The target is a bacterial ATP synthase F1 complex delta/epsilon subunit N-terminal domain-containing protein.

Target sequence: MFGNGKNDSKVESFQLKILSPDKKYFDGEAISVSATNQHGPFDVLAEHTNFFSLLSSGVMVVKTSGGDLPIPMKTGIIKVANHQVIAFVNI

Starting nanobody binder, numbered sequentially along the chain: QVQLVESGGGLVQPGGRLRLSCAASGFTSRDYIIQWYRQSPGTERELVAAILLDDGLADYGDSVKGRFTISRDNAKTTVYLEMNSLKPEDTATYYCSAFYEDTLYWGRGTQVTVSS

All structures and effects described here are computed predictions, plausible but untested by experiment.

Round 1 applies L52Q and F99P to the starting binder, the first template. The variant is predicted to bind worse and is dropped. In CDR2, L52 lies against target F52 and K79, which glutamine only grazes. In CDR3, F99 covers target L19, I86 and F88, whereas proline retains just F88. Both edits give up nonpolar contact, a likely cause of the decline.

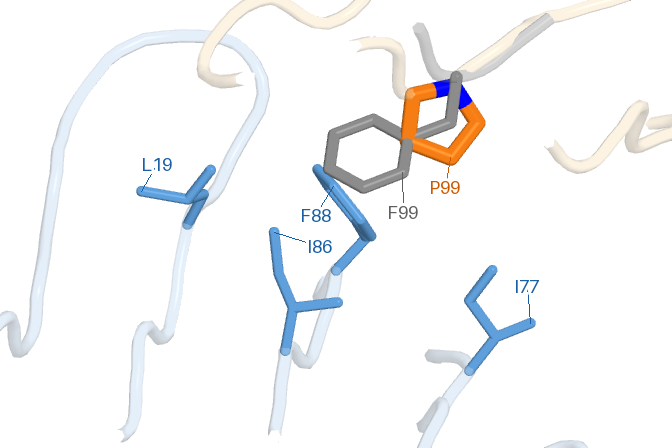
Binder edit F99P beside target L19, I77, I86 and F88, with the old side chain gray, the new one orange and target residues blue. The close-ups each come from a single predicted structure, whose polar contacts are dashed; the text goes by what most predictions agree on, which may be fewer bonds.

Round 2 combines F99E and L104T in CDR3, a pairing expected to impair binding. Glutamate keeps only target F88 and brings a charge to a hydrophobic patch. The shorter threonine gives up leucine's contacts with target F88 and I91 and merely brushes P21. As in round 1, framework Y37 loses target I91.

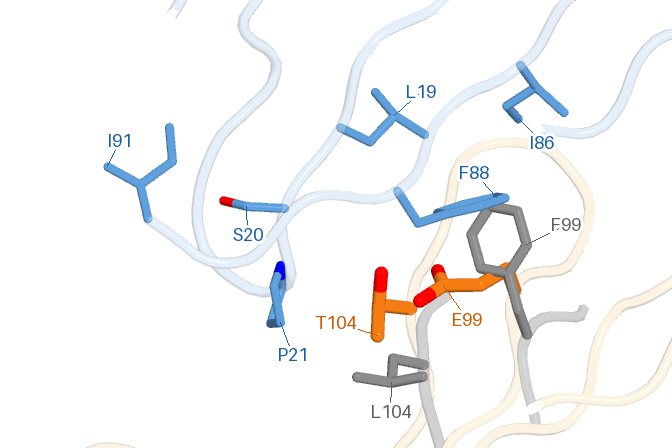
Edits F99E and L104T near target L19, P21, I86, F88 and I91.

Round 3 introduces I33Y and A58V, and predicted binding is greatly weakened relative to the template. In CDR1, I33 nestles among target F52, I77 and K79, while A58 in CDR2 hardly reaches F52. The variant cannot be placed reliably on the target, so its contacts are unknown, but tyrosine may be too bulky for the site.

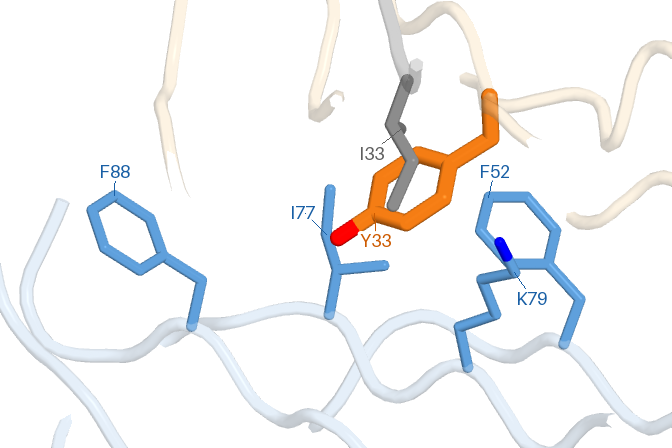
Edit I33Y with target F52, I77, K79 and F88.

Round 4 makes L52V and D59G. Judged against the template, the pair confers much poorer modelled binding, with no dependable pose. D59 in CDR2 rests against target F52, S53 and L54, hydrogen bonding to S53 and the L54 backbone. Glycine has no side chain to do this, and valine shortens the binder's reach toward target F52 and K79.

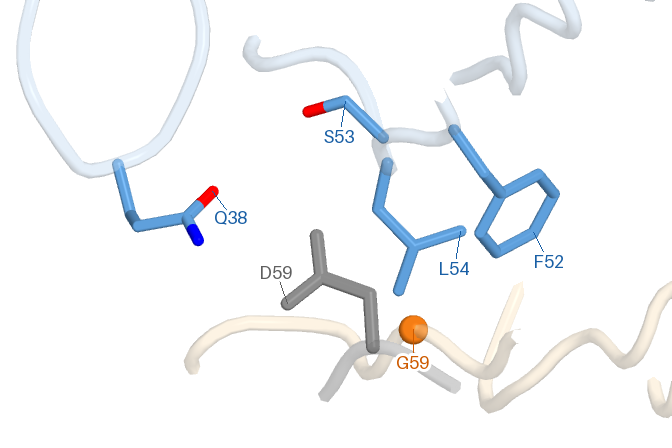
Edit D59G with target Q38, F52, S53 and L54.

Round 5 assesses I51Y and L52R, and the binder is expected to underperform the template by a wide margin. No clear binding mode emerges. I51 makes only glancing contact with target F52, so its part is uncertain. Arginine replaces a hydrophobic contact with a positive charge that target K79 could repel.

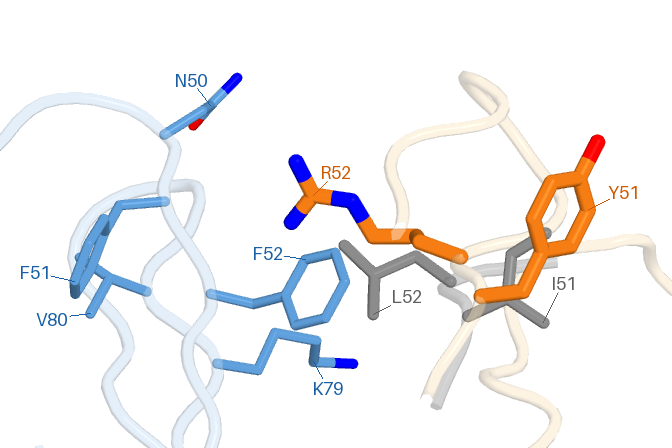
Edits I51Y and L52R near target N50, F51, F52 and K79.

Round 6 gives the I33M and D102N variant, which is predicted to bind worse and is set aside. Its placement is uncertain. Methionine is more flexible than the isoleucine seated against target F52, I77 and K79. In CDR3, D102 touches target L19 and forms a salt bridge with K17 that neutral asparagine cannot reproduce. Either edit could be responsible.

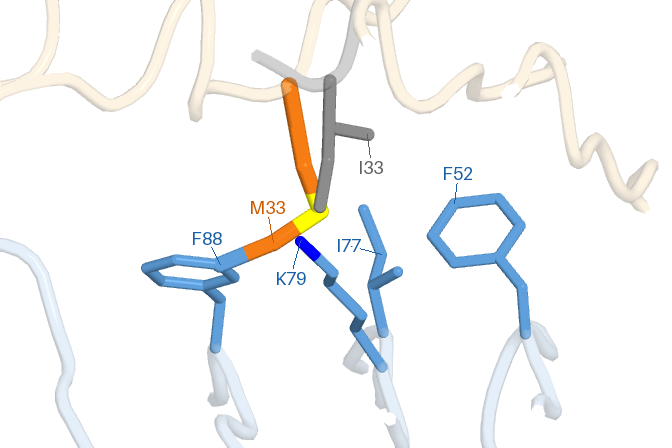
Edit I33M with target F52, I77, K79 and F88.

Round 7 joins A50W, D59V and F99Y, which are predicted to impair binding severely. No trustworthy complex results. A50 in CDR2 sits directly against target F52, where tryptophan may not fit. Valine cannot form the side-chain hydrogen bonds of D59, and tyrosine adds a hydroxyl near the hydrophobic target L19, I86 and F88.

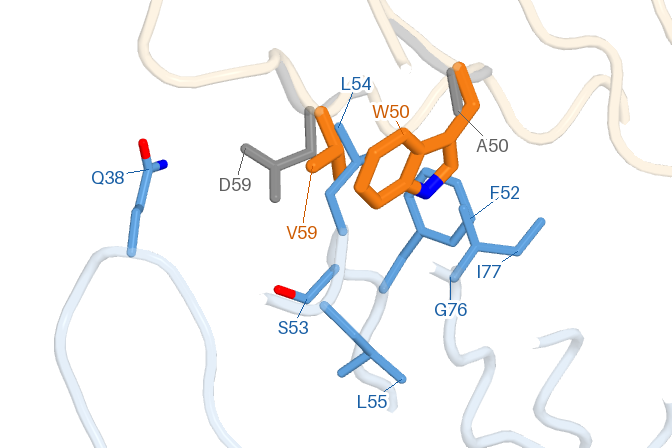
Edits A50W and D59V, overlaid on the template's pose, near target F52, S53, L54 and I77.

Round 8 introduces L57V and F99M. Predicted binding is improved, and the variant becomes the template. In CDR2, V57 settles against target F52, which L57 only skims. M99 keeps target I86 and F88 but lets go of L19. A flexible hydrophobic chain appears acceptable on this patch, although the gain cannot be assigned to either edit alone.

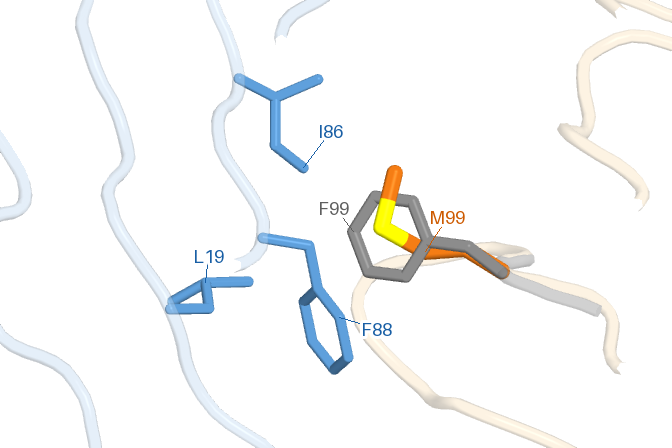
Edit F99M with target L19, I86 and F88.

Round 9 makes L52I and L53I in CDR2. Against the template, these confer improved modelled binding, and both are carried forward. I52 meets target F52 and K79 just as leucine does, and binder position 53 has no lasting contact before or after. Framework K65 loses a hydrogen bond to target Q38. The contacts do not explain the gain.

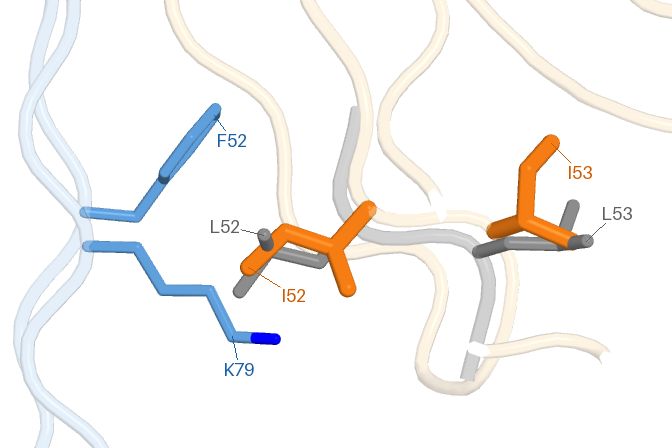
Edits L52I and L53I with target F52 and K79.

Round 10 assesses V57L, M99F and D102E. The binder is expected to perform about like the template, which is retained. L57 now contacts target F52 as valine does. F99 keeps target I86 and F88 but lacks the I77 contact that M99 has in this template, and binder Q35 also loses I77. E102 preserves the salt bridge to target K17 and the L19 contact. These conservative exchanges seem tolerated together.

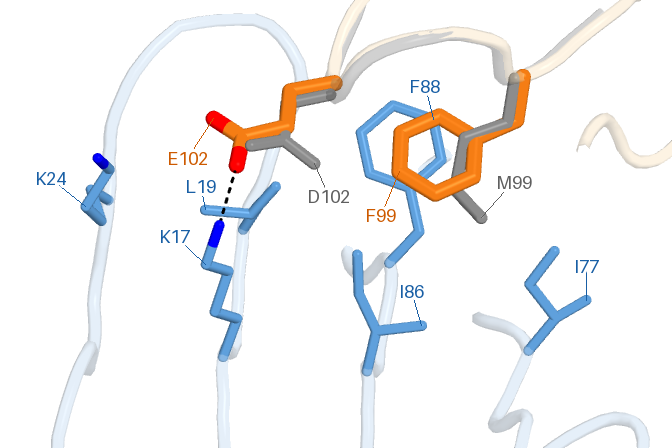
Edits M99F and D102E near target K17, L19, I77, I86 and F88.

Round 11 yields the Q35M and A50E variant, predicted to bind far worse and discarded. Its position on the target is unresolved. In the template, Q35 in CDR1 touches target I77 and A50 abuts target F52. Methionine is chemically reasonable beside isoleucine, so the larger, charged glutamate against an aromatic ring is the likelier problem.

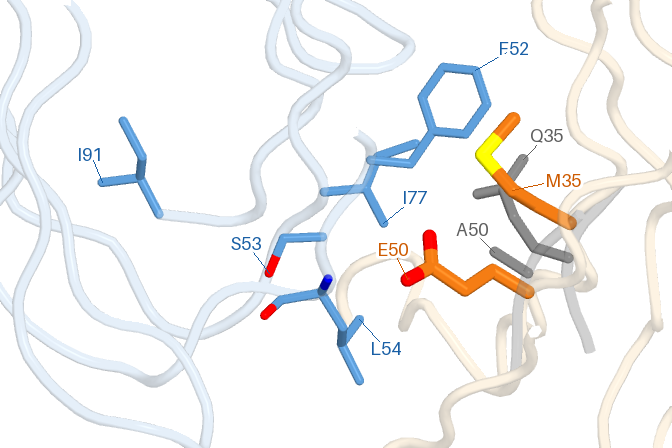
Edits Q35M and A50E near target F52, S53, L54 and I77.

Round 12 pairs I33K with M99V, which is expected to harm binding greatly. The modelled complex is unreliable. Lysine would put a charge among target F52 and I77, close to the like-charged K79. Valine may be too short to span target I77, I86 and F88 as methionine does.

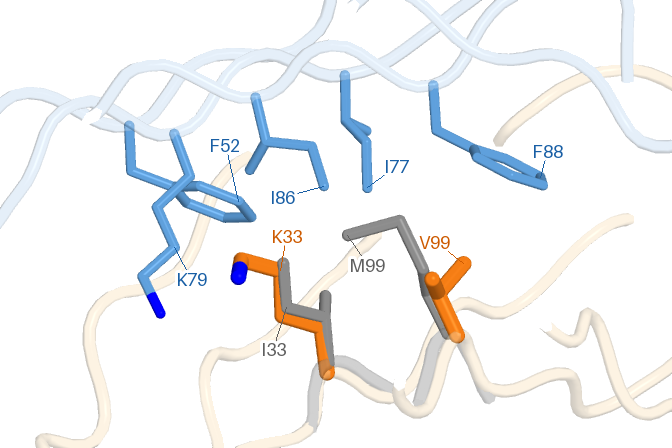
Edits I33K and M99V, overlaid on the template's pose, near target F52, I77, K79, I86 and F88.

Round 13 introduces A50F, V57L and D102R. Predicted binding is sharply weakened, and no convincing pose remains. V57L also appears in the neutral round 10, which points toward the other edits. Phenylalanine may crowd target F52, and arginine turns an attraction to target K17 into a possible repulsion.

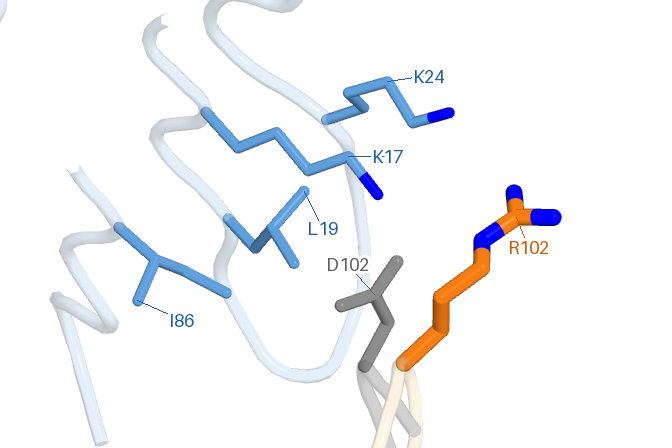
Edit D102R, overlaid on the template's pose, with target K17, L19, K24 and I86.

Round 14 makes I33L and D102P. Compared with the template, they confer greatly diminished modelled binding and leave the pose in doubt. Leucine matches isoleucine in size, but its different branching may fit less well against target F52, I77 and K79. Proline removes the charge facing target K17 and constrains the CDR3 backbone.

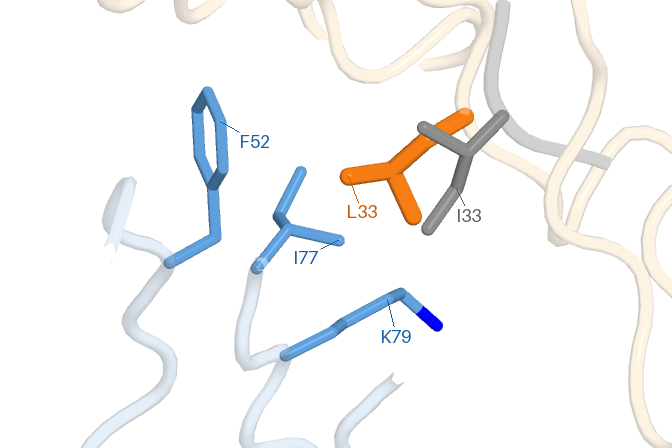
Edit I33L with target F52, I77 and K79.

Round 15 assesses D31L and I33V in CDR1, and the binder is expected to fall far short of the template. No arrangement is well supported. Leucine cannot maintain the salt bridge from D31 to target K79, and valine offers less surface to target F52 and I77. Every replacement of I33 so far accompanies a loss, though always alongside another edit.

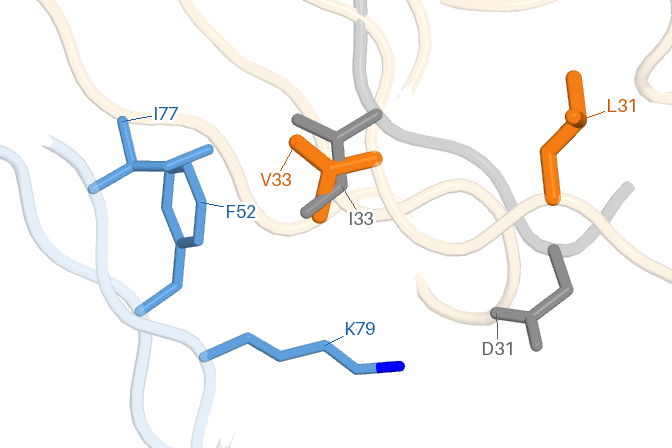
Edits D31L and I33V with target F52, I77 and K79.

Round 16 produces the D59N, D102N and L104N variant, which is predicted to bind much worse and is rejected. It finds no settled orientation. Asparagine at binder position 59 may accept hydrogen bonds from target S53 and the L54 backbone less well than aspartate. The other edits remove the charge opposite target K17 and the leucine against target F88.

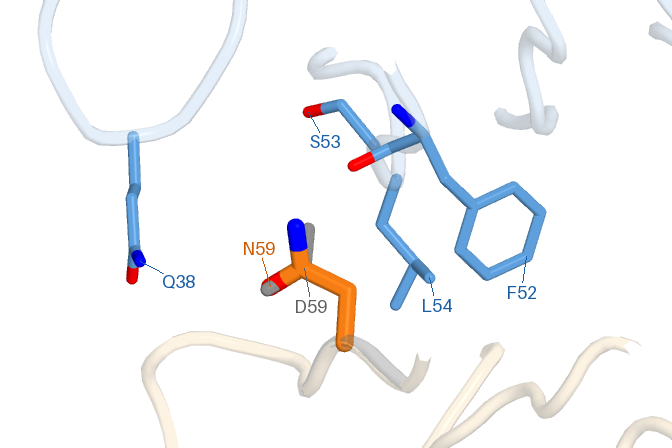
Edit D59N, overlaid on the template's pose, with target Q38, F52, S53 and L54.

Round 17 combines S29F, D102I and L104Q, which are predicted to improve binding, and the variant becomes the template. Position 29 in CDR1 has no persistent target contact either way. I102 gives up the salt bridge to target K17 but lies along L19, D22 and K23, forming a backbone-to-backbone hydrogen bond with D22. Q104 trades target F88 for P21 and I91.

The surrounding contacts shift too. Binder M99 gains target S20 and P21, and binder E101 now pairs with target K17. Binder I33 exchanges target K79 for F88, while D31 loses target K79 and Q35 loses target I77. A closer fit of CDR3 along the target's P21–D22 loop may outweigh these losses. The earlier setbacks involving position 102 therefore do not show that it must be acidic.

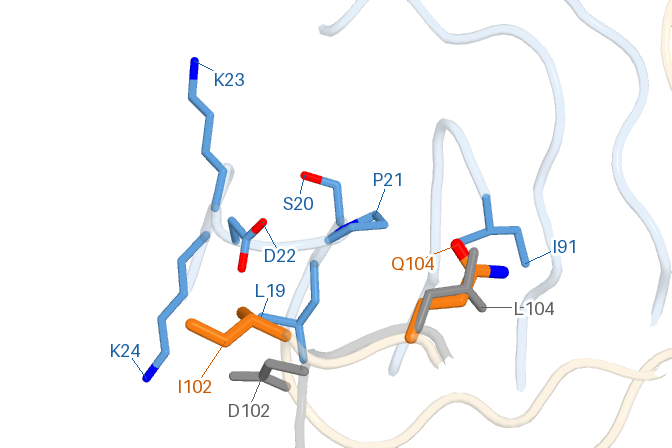
Edits D102I and L104Q, with the previous binder overlaid on the new pose, near target L19, P21, D22, K23 and I91.

The best design overall is that of round 17, carrying S29F, L52I, L53I, L57V, F99M, D102I and L104Q. It is predicted to bind far better than the starting binder, and its interface is modelled with confidence.

Final sequence: QVQLVESGGGLVQPGGRLRLSCAASGFTFRDYIIQWYRQSPGTERELVAAIIIDDGVADYGDSVKGRFTISRDNAKTTVYLEMNSLKPEDTATYYCSAMYEITQYWGRGTQVTVSS

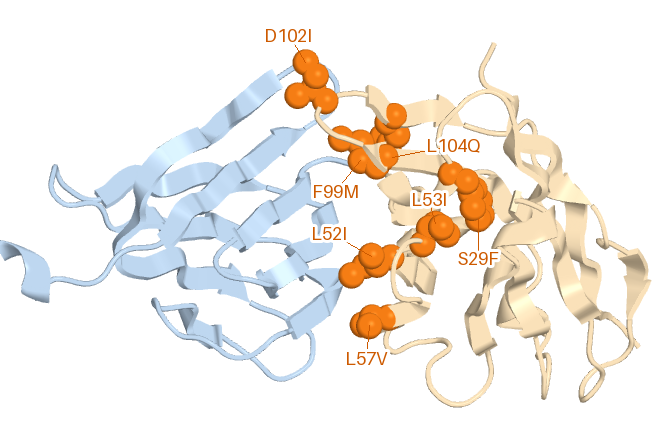
The whole final complex, with the target pale blue, the binder pale orange and side chains that differ from the start as orange spheres.

The predictions favor a binder that surrounds target F52 with aliphatic side chains: I33, a small A50, isoleucine or leucine at 52, and valine or leucine at 57. They also favor keeping D59, which hydrogen bonds to the target L54 backbone, while framework L47 and Y37 cover target L54 and I91, respectively. In CDR3, the preferred features are methionine or phenylalanine at 99 against target F88, and an acidic residue within reach of target K17. The best combination supplies that charge from E101, with I102 along target L19, D22 and K23, and Q104 against target P21 and I91.

The predictions disfavor replacing binder I33 or D59, enlarging A50, placing short or charged residues at 99, and putting positive charges near target K17 or K79. Because every round changes several residues together, these preferences remain inferences about individual positions.